Sixteen Questions on an Antibody Facing a Helical Protein

The target is UPF0342 protein BR63_02195 from Clostridia, possibly one domain of it: MVYDKAHELAKALRFSPEYRQFKEAKEKISRNPESQKILEDFHKKQLEIQTMQMLGKEIPPEKMREYEKMSEILNYHPSVREFLQAEYKIAQMFADIQKILAEALDLELPKNE
The starting antibody, heavy and light variable domains, each numbered straight along its chain: VH: QVQLQESGPGLVAPSQSLSITCTVSGFSLVVNHVNWVRQPPGKGLEWLGMIWWNGNTAYNSALKSRLSISKDNSKSQVFLKMNSLHTDDTARYYCARLGLSEGRYWGQGTTLTVSS VL: DIVLTQSPASLSASVGETVTITCRASGNINNYLAWYQQKQGKSPQLLVYYASNLADGVPSRFSGSGSGTQYSLKINSLQPEDFGSYYCQHDNSFSYTFGGGTKLEIK

Predicted starting complex, target first:
């Protein structure tokens, strides 16, 4: 019964508009090496800054300036911008589902899910 | 193109809580951060705090115990909450996309009056 | 936290004059300083970023300079539309800091 419901949820997610948008955006990126490079560089910068924040380190202003420049470049690369938004929507759906499950079981989830 | 617009209650009694919403357009909260700044009547600008693209927050240390900033990326909204209001909290409240380069944008601000 | 001390607090000048507003930081801010103009009842508008870069659309009579802990905004040949308040601002990735402001009145 529990795992039957889990499979029903997985099916609903797979047919969701959010997942379809993510898959379409990911496929578009996969066909364009320039877009892949821009996305990889942007994710790497995000991870670098996020890691500094987790460690309580000050972020050098030059790294923030680089991040700001990269985020402005996305205005000229709509496929990368579209992918990042679709990626966020999927991540948010997953986080919402985990929260629903944790609340139902009176569990406290780690902040870094 | 880039716009930020604040919406708040206008008038609130002392000891109550403030909730202001910033609605943004022309840029994504998924990759940008937003700041809150206030300005009491006839006085200077005071930074309140910020929320990063990843949801991390930072606050003015003098106000930190009373402030909470959150957002909803899919609605393009950022929220400022402030507890235990005093009359000294009377000010114009701005949300802004700030940074280290020239791409800086301010909302028009919304006035909060804290009065009995 | 960095403290910005802005001077003078108020200033009166005539159209055509040149004025200078200063901003002193309590520690080295490595040129991460901006200048804003604020007209009464309006939001702040960026004039200068990274100490000396003019923002798009800002008249060339505005200029920023300085380094380390000492920064200045210079307005050559004042125009009537330059009336208003001016603020310096710095950030350090954890907080923002504003100067106390300078009110510029045109005679």
């Amino acid at each position: 019964m529990v795992y039957d419901k889990a499979h029903e949820l997985a099916k609903a997610l797979r047919f969701s508009p959010e997942y379809r948008q993510f898959k379409e955006a990911k496929e578009k990126i996969s066909r364009n090496p320039e877009s892949q490079k821009i996305l990889e560089d942007f994710h790497k910068k995000q991870l670098e800054i996020q890691t500094m924040q987790m460690l309580g380190k000050e972020i050098p202003p030059e790294k923030m300036r680089e991040y700001e420049k990269m985020s402005e470049i996305l205005n000229y690369h709509p496929s990368v911008r579209e992918f990042l938004q679709a990626e966020y929507k999927i991540a948010q759906m997953f986080a919402d589902i985990q929260k629903i499950l944790a609340e139902a079981l009176d569990l406290e989830l780690p902040k870094n899910e | 193109q880039v716009q930020l617009q604040e919406s708040g209650p206008g008038l609130v009694a002392p000891s109550q809580s403030l909730s202001i919403t910033c609605t943004v357009s022309g840029f994504s909260l998924v990759v940008n951060h937003v700041n809150w700044v206030r300005q009491p009547p006839g006085k200077g600008l005071e930074w309140l705090g910020m929320i990063w693209w990843n949801g991390n927050t930072a606050y003015n240390s003098a106000l930190k115990s009373r402030l909470s900033i959150s957002k909803d990326n899919s609605k393009s909204q950022v929220f400022l909450k402030m507890n235990s209001l005093h009359t000294d909290d009377t000010a114009r409240y701005y949300c802004a996309r700030l940074g280290l380069s020239e791409g800086r944008y301010w909302g028009q601000g919304t006035t909060l009056t804290v009065s009995s | 936290d960095i403290v910005l001390t802005q001077s003078p607090a108020s200033l009166s000048a005539s159209v055509g004059e040149t004025v200078t507003i200063t901003c002193r930081a309590s520690g080295n801010i490595n040129n991460y300083l901006a200048w804003y103009q604020q007209k009464q009842g309006k939001s702040p508008q960026l004039l200068v970023y990274y100490a000396s870069n003019l923002a798009d659309g800002v008249p060339s009579r505005f200029s920023g300079s300085g380094s380390g802990t000492q920064y200045s905004l210079k307005i050559n040949s004042l125009q009537p539309e330059d009336f208003g308040s001016y603020y310096c601002q710095h950030d350090n990735s954890f907080s923002y800091t504003f100067g106390g402001g300078t009110k510029l009145e045109i005679k």
Structures and outcomes here are all computed, not measured: each binding change reflects how favorably a structure prediction model rates that mutant's interface.

Good or bad for binding: heavy N32D + light Y32M? Bad, and by a wide predicted margin. In the baseline, heavy Asn32 (CDR-H1) only grazes target Tyr67 and Ser71, while light Tyr32 (CDR-L1) rests on target Pro61. The model finds no reliable placement for the mutant, so neither swap can be blamed alone. One possible factor is that Met32 lacks tyrosine's polar group. The baseline is unchanged.

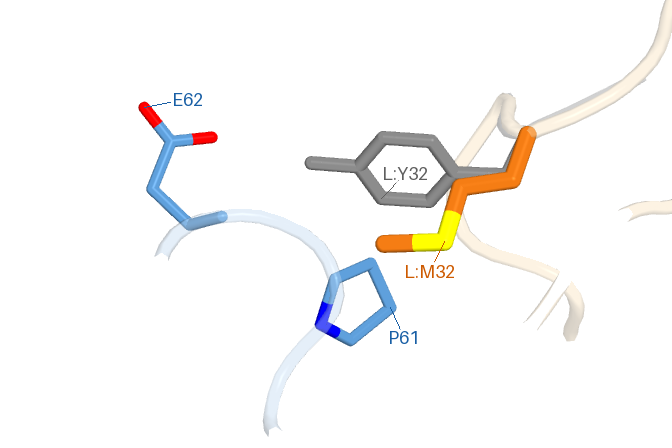
Light Y32M, laid onto the earlier design's pose, with the old side chain gray, the new one orange and target Pro61 and Glu62 blue. In every panel, a dashed line is a polar contact in that particular model; the description keeps to bonds found in a majority of the models.

What is heavy W53L likely to do to binding? Likely diminish it, severely. Heavy Trp53, in CDR-H2, lies against target Gln46, Ile49 and Tyr67. With leucine there, the model no longer settles on a dependable complex. Leucine is smaller and has no aromatic ring, which probably leaves this broad patch poorly covered. The tryptophan stays in the baseline.

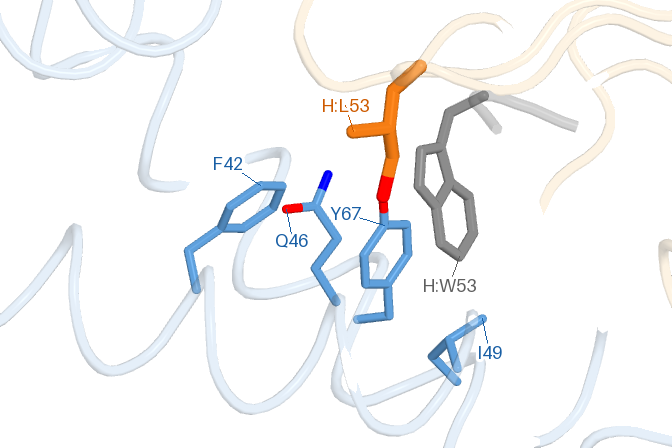
Heavy W53L beside target Phe42, Gln46, Ile49 and Tyr67.

Is heavy S28A + heavy L100Q an upgrade over the baseline for binding? No, it's a predicted sideways move. In CDR-H1, Ser28 has only a marginal touch on target Gln85, whereas Ala28 rests on target Arg81. In CDR-H3, Leu100 packs against target Pro61 and its backbone hydrogen-bonds to target Glu68; Gln100 keeps only faint contacts with Pro61, Met64 and Glu68. Heavy Trp52 also gains target Ile49. A gain at one site may be offsetting a loss at the other, but this pair cannot show it. Neither swap is kept.

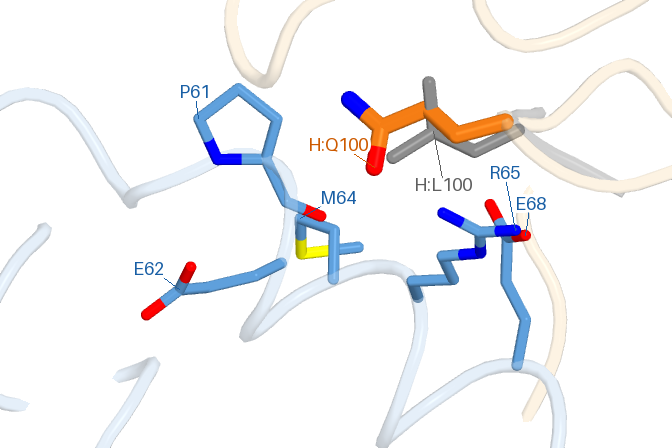
Heavy L100Q near target Pro61, Glu62, Met64, Arg65 and Glu68.

Good or bad for binding: heavy V30Y? Neither good nor bad, by prediction. Val30, in CDR-H1, packs on target Tyr88. Tyr30 holds that contact and adds target Gln85, yet the extra contact brings no clear predicted benefit, and the contacts don't say why. The baseline keeps valine.

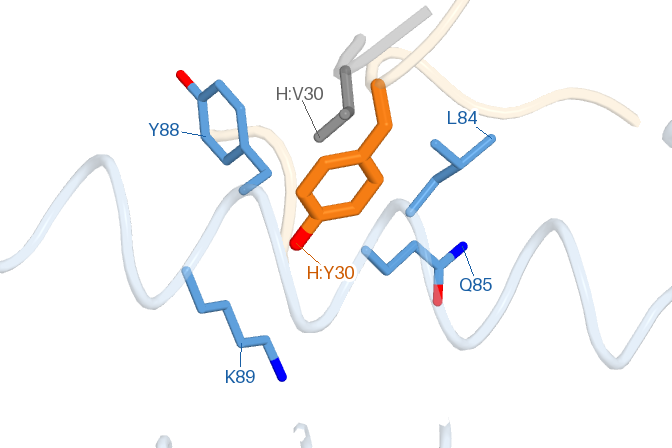
Heavy V30Y near target Leu84, Gln85, Tyr88 and Lys89.

What is heavy S28K + light Y32I likely to do to binding? Likely diminish it, by a large amount. Heavy Ser28 barely meets target Gln85, and light Tyr32 packs on target Pro61; the mutant yields no trustworthy arrangement in which to trace their replacements. Lys28 would bring positive charge to a region that includes target Arg81, a plausible source of repulsion. Because the swaps come together, their shares are unknown. Both are dropped.

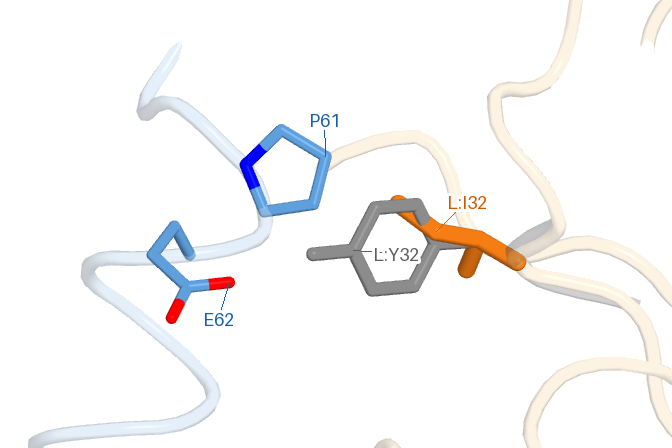
Light Y32I, laid onto the earlier design's pose, with target Pro61 and Glu62.

Is heavy W52V + light Y32F an upgrade over the baseline for binding? No, it's a downgrade, and the predicted loss is large. Heavy Trp52, in CDR-H2, covers target Ile59 and Met64; light Tyr32 sits on target Pro61. No firm prediction of the mutant's contacts emerges. Valine offers much less surface than tryptophan, which may matter at position 52, but the light swap could contribute too. The baseline stands.

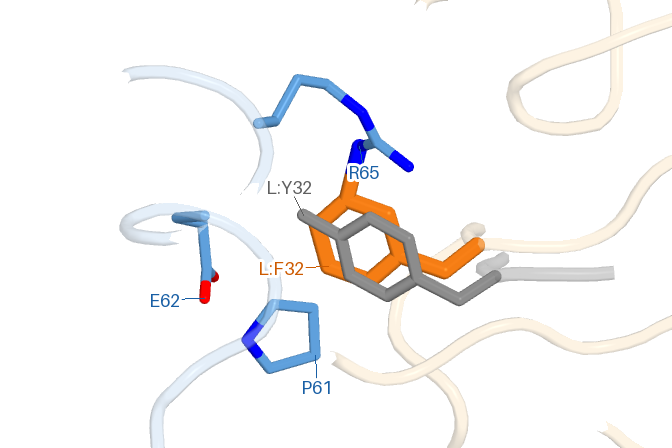
Light Y32F near target Pro61, Glu62 and Arg65.

Good or bad for binding: heavy W52Y + heavy W53L? Bad, the model predicts. Tyr52 keeps target Met64 but loses Ile59, while Leu53 keeps Tyr67, gives up Gln46 and Ile49, and picks up Phe42. The whole pose shifts: heavy Asn54 loses its hydrogen bond to target Gln53, and heavy Val31 trades its backbone bond with Tyr67 for one with Ser71. The smaller side chains may hold the original placement less well, though the pair hides which matters more. Neither is adopted.

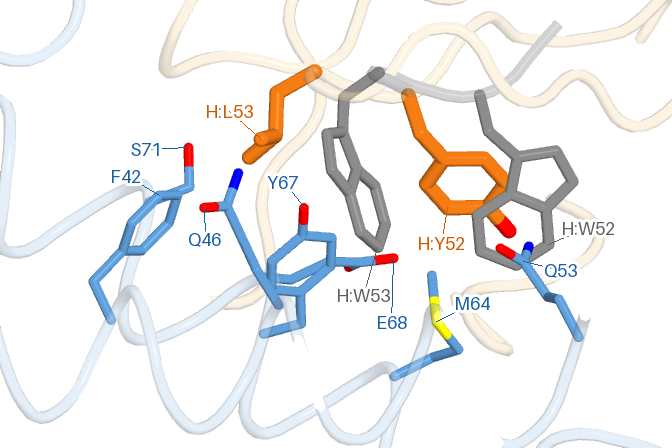
Heavy W53L and W52Y among target Phe42, Gln46, Gln53, Met64, Tyr67, Glu68 and Ser71.

What is heavy S28A likely to do to binding? Likely enhance it. Ser28 has only its slight touch on target Gln85; Ala28 packs on target Arg81 instead. Serine's polar group had no firm partner, so giving it up probably costs little. Since this swap does better alone than with L100Q, the glutamine was probably a drawback in that earlier pair. Ala28 joins the baseline.

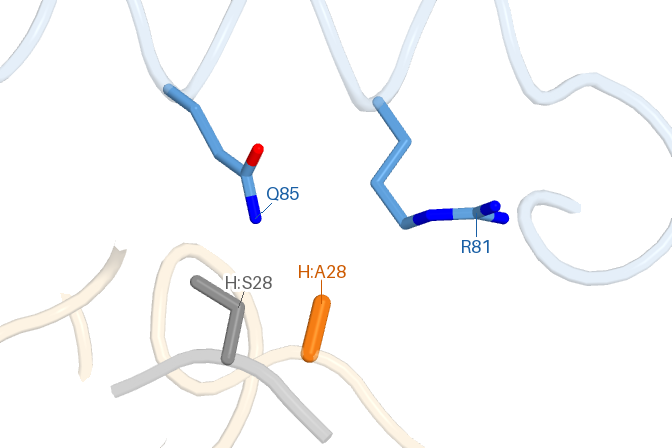
Heavy S28A beside target Arg81 and Gln85.

Is heavy W52F + heavy W53I + light S93Q an upgrade over the baseline for binding? No, it's a predicted downgrade, and a big one. Heavy Trp52 covers target Ile59 and Met64, Trp53 spans Gln46, Ile49, Gln50 and Tyr67, and the side chain of light Ser93 (CDR-L3) hydrogen-bonds to the backbone of Ile59. The model gives no reliable view of the replacements. Isoleucine's lack of an aromatic ring at position 53 is a reasonable suspect, but three simultaneous swaps leave it unproven. The baseline carries on without them.

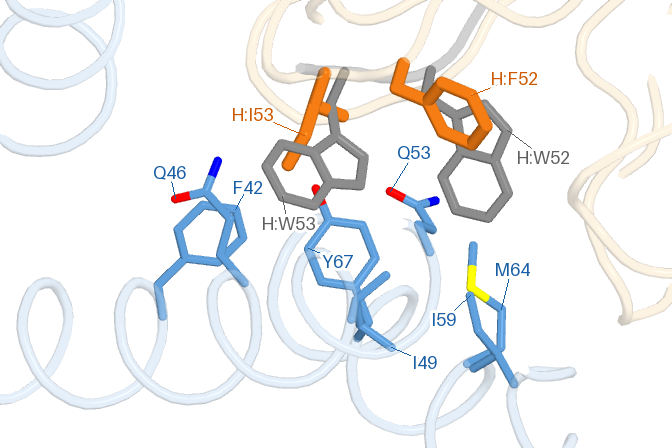
Heavy W53I and W52F near target Phe42, Gln46, Ile49, Gln53, Ile59, Met64 and Tyr67.

Good or bad for binding: heavy N54V + light F94Y? Bad, with a steep predicted loss. Asn54 (CDR-H2) hydrogen-bonds to target Gln53; Val54 packs on Gln50 instead. Light Phe94 (CDR-L3) packs on target Lys57 and Glu58, and Tyr94 keeps Glu58 while its side chain bonds to the backbone of Lys57 and Ile59. Elsewhere, heavy Asn56 loses its bond to Gln53 and light Tyr32 loses one to Arg65. Valine's side chain cannot hydrogen-bond, a likely handicap beside glutamines, though the swaps are not separated. Both are rejected.

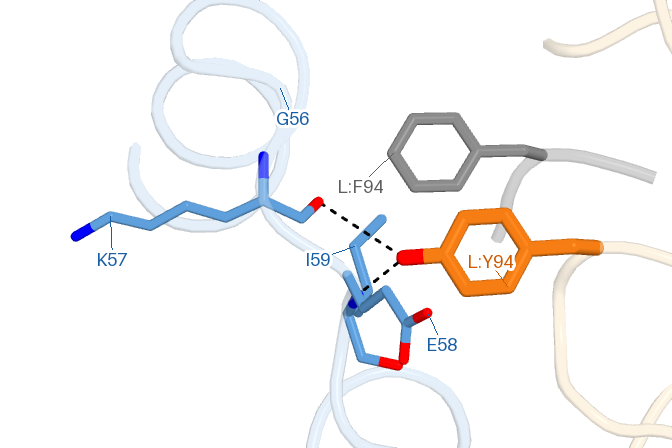
Light F94Y near target Gly56, Lys57, Glu58 and Ile59.

What is heavy W53L likely to do to binding, now that Ala28 is in the baseline? Likely diminish it, again severely. Trp53 reaches target Gln46, Ile49, Gln50 and Tyr67, and with leucine the model again loses any confident placement. The same swap fails in both backgrounds, which strengthens the inference that a large aromatic side chain suits this patch. Trp53 remains.

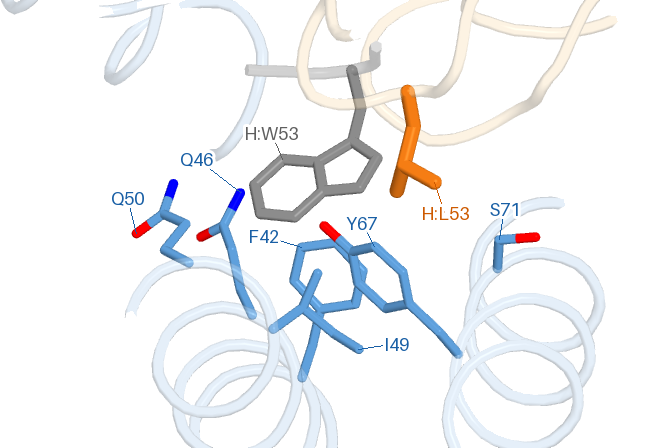
Heavy W53L among target Phe42, Gln46, Ile49, Gln50, Tyr67 and Ser71.

Is heavy W52F + light F94S an upgrade over the baseline for binding? Yes, it's a predicted upgrade. Phe52 keeps target Met64 while releasing Ile59, and Ser94 makes no lasting contact where Phe94 had packed on Lys57 and Glu58. Heavy His33 gains Met64, and heavy Asn56 packs on Gln53 and bonds to Asn112, although light Tyr32 loses its bond to Arg65. Phenylalanine probably suits Met64 because it is still aromatic and nonpolar. The two swaps share the credit, and both enter the baseline.

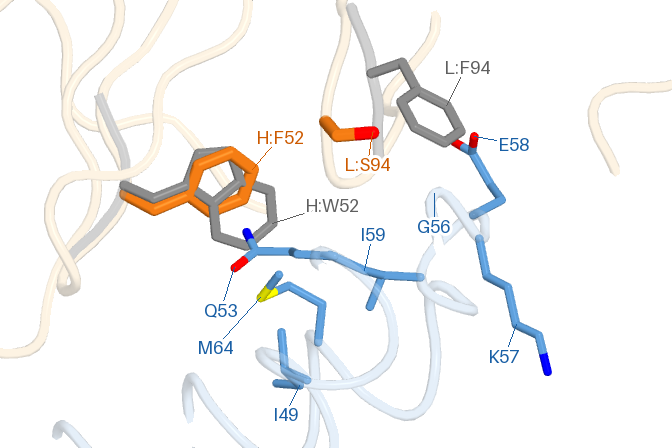
Heavy W52F and light F94S near target Ile49, Gln53, Gly56, Lys57, Glu58, Ile59 and Met64.

Good or bad for binding: heavy V31T + light Y32N + light S93G? Good, by prediction. Thr31 (CDR-H1) still packs on target Phe42 and Leu74, and its backbone bonds to Ser71 as well as Tyr67. Light Asn32 keeps Pro61 and hydrogen-bonds to Arg65. Gly93 gives up Ser93's contacts with Ile59, leaving a trace of Met64. Heavy Asn73 gains a bond to Tyr88, and light Tyr50 packs on Arg65. Asparagine's polarity plausibly suits the arginine, but the gain belongs to the trio. All three are carried forward.

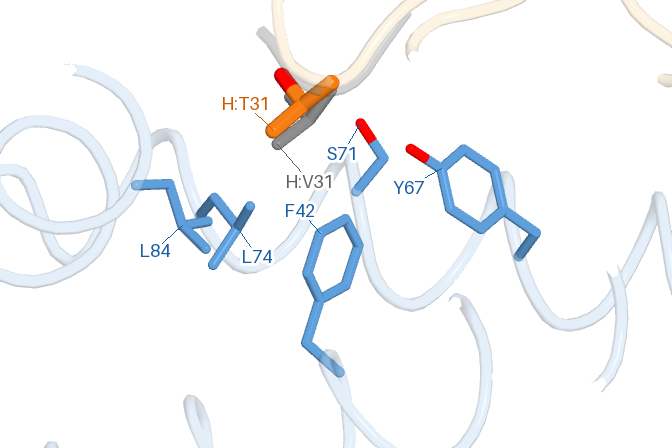
Heavy V31T among target Phe42, Tyr67, Ser71, Leu74 and Leu84.

What is heavy F52M + heavy L100F + light Y50R likely to do to binding? Likely diminish it, and greatly. Met52 still packs on target Met64. Phe100 retains Met64, Arg65 and Glu68, including the backbone bond to Glu68, but loses Pro61. Light Arg50 (CDR-L2) now faces target Arg65 where Tyr50 had packed. Two positive charges so close probably repel, though the other swaps may also cost something. Heavy Asn54 and Asn73 lose bonds to Gln50 and Tyr88. The baseline is kept.

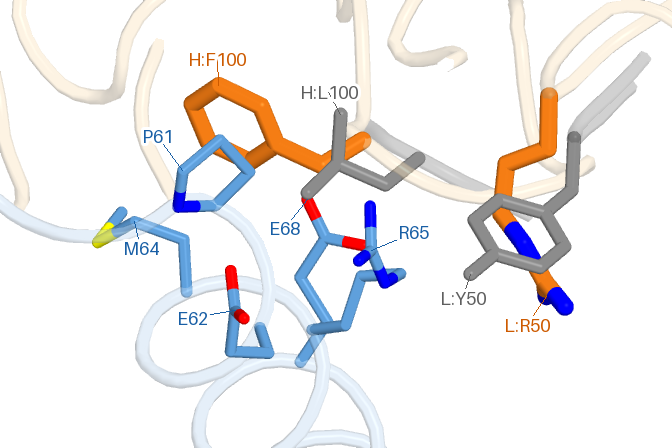
Heavy L100F and light Y50R near target Pro61, Glu62, Met64, Arg65 and Glu68.

Is light S94F an upgrade over the baseline for binding? No, it's a downgrade, with a large predicted loss. Ser94 barely reaches target Ile59; Phe94 packs on Glu58. Meanwhile heavy Phe52 loses Met64, His33 loses Tyr67 and Asn73 loses its bond to Tyr88. The bulkier ring may gain its local contact at the expense of the heavy chain's. Serine stays.

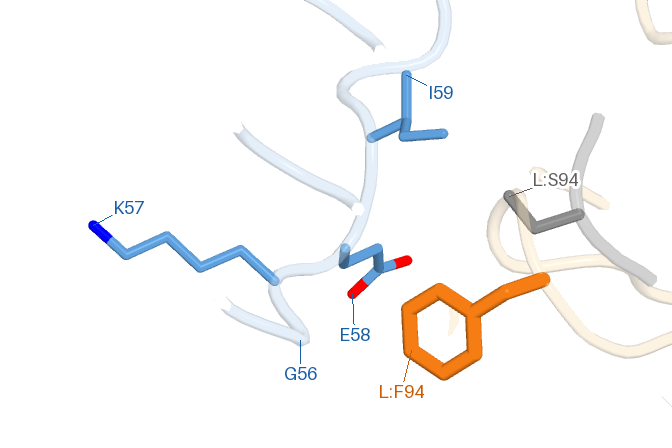
Light S94F near target Gly56, Lys57, Glu58 and Ile59.

Good or bad for binding: heavy F52Y? Bad, the prediction says. Tyr52 keeps target Met64 and even adds Ile59, but heavy Leu100 loses its contact with Met64. Tyrosine's added polar group is probably less welcome beside these nonpolar residues. Phe52 is retained.

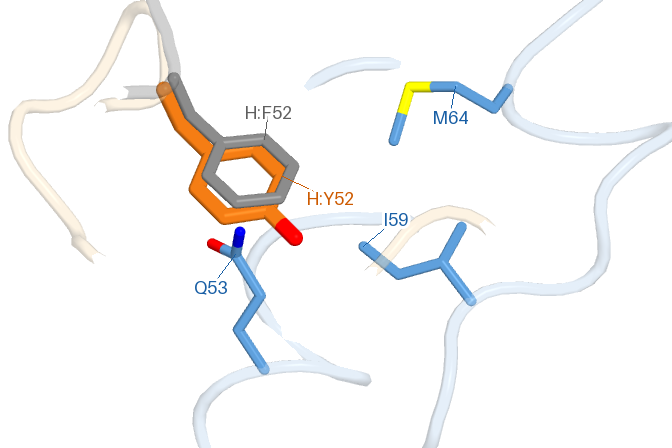
Heavy F52Y beside target Gln53, Ile59 and Met64.

The best design overall is therefore the mutant that brought in Thr31, Asn32 and Gly93. It carries heavy S28A + V31T + W52F and light Y32N + S93G + F94S, and is predicted to bind far better than the start: VH: QVQLQESGPGLVAPSQSLSITCTVSGFALVTNHVNWVRQPPGKGLEWLGMIFWNGNTAYNSALKSRLSISKDNSKSQVFLKMNSLHTDDTARYYCARLGLSEGRYWGQGTTLTVSS VL: DIVLTQSPASLSASVGETVTITCRASGNINNNLAWYQQKQGKSPQLLVYYASNLADGVPSRFSGSGSGTQYSLKINSLQPEDFGSYYCQHDNGSSYTFGGGTKLEIK

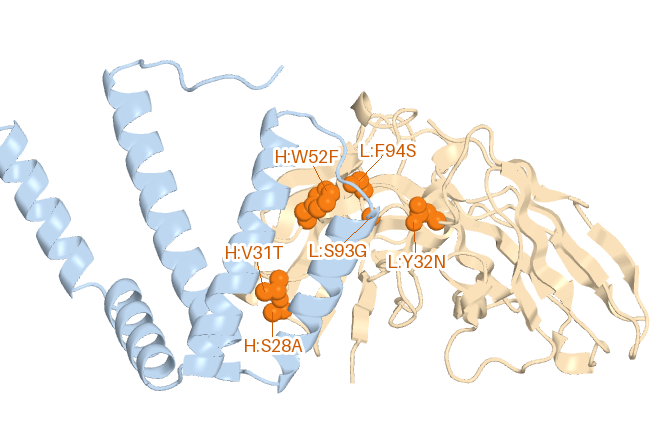
The whole final complex, with the target pale blue, the antibody pale orange and the side chains that differ from the start as orange spheres.

What does this target want from a binder? The predictions favor a heavy chain that does most of the work. Position 53 wants tryptophan against Gln46, Ile49 and Tyr67; leucine alone fails there twice. Position 52 favors phenylalanine over tyrosine against Met64, while valine and methionine appear only in losing combinations. Leu100 suits the stretch from Pro61 to Glu68, with glutamine a probable step down and phenylalanine untested alone. Asn54 and Asn56 offer polar partners to Gln53, and heavy Arg97 pairs its charge with Glu72, though no swap tests that arginine.

At the edges, small is often enough. Alanine helps at heavy 28, threonine at 31 belongs to a winning trio, and heavy 30 tolerates either valine or tyrosine. On the light chain, Asn32 offers polarity to Arg65, while the nonpolar replacements tried there all sit in losing pairs. Serine is favored over phenylalanine at light 94 in the final setting. What to avoid, as far as the predictions go, is shrinking Trp53, adding bulk at light 94 and, more tentatively, placing positive charge beside Arg65 or Arg81.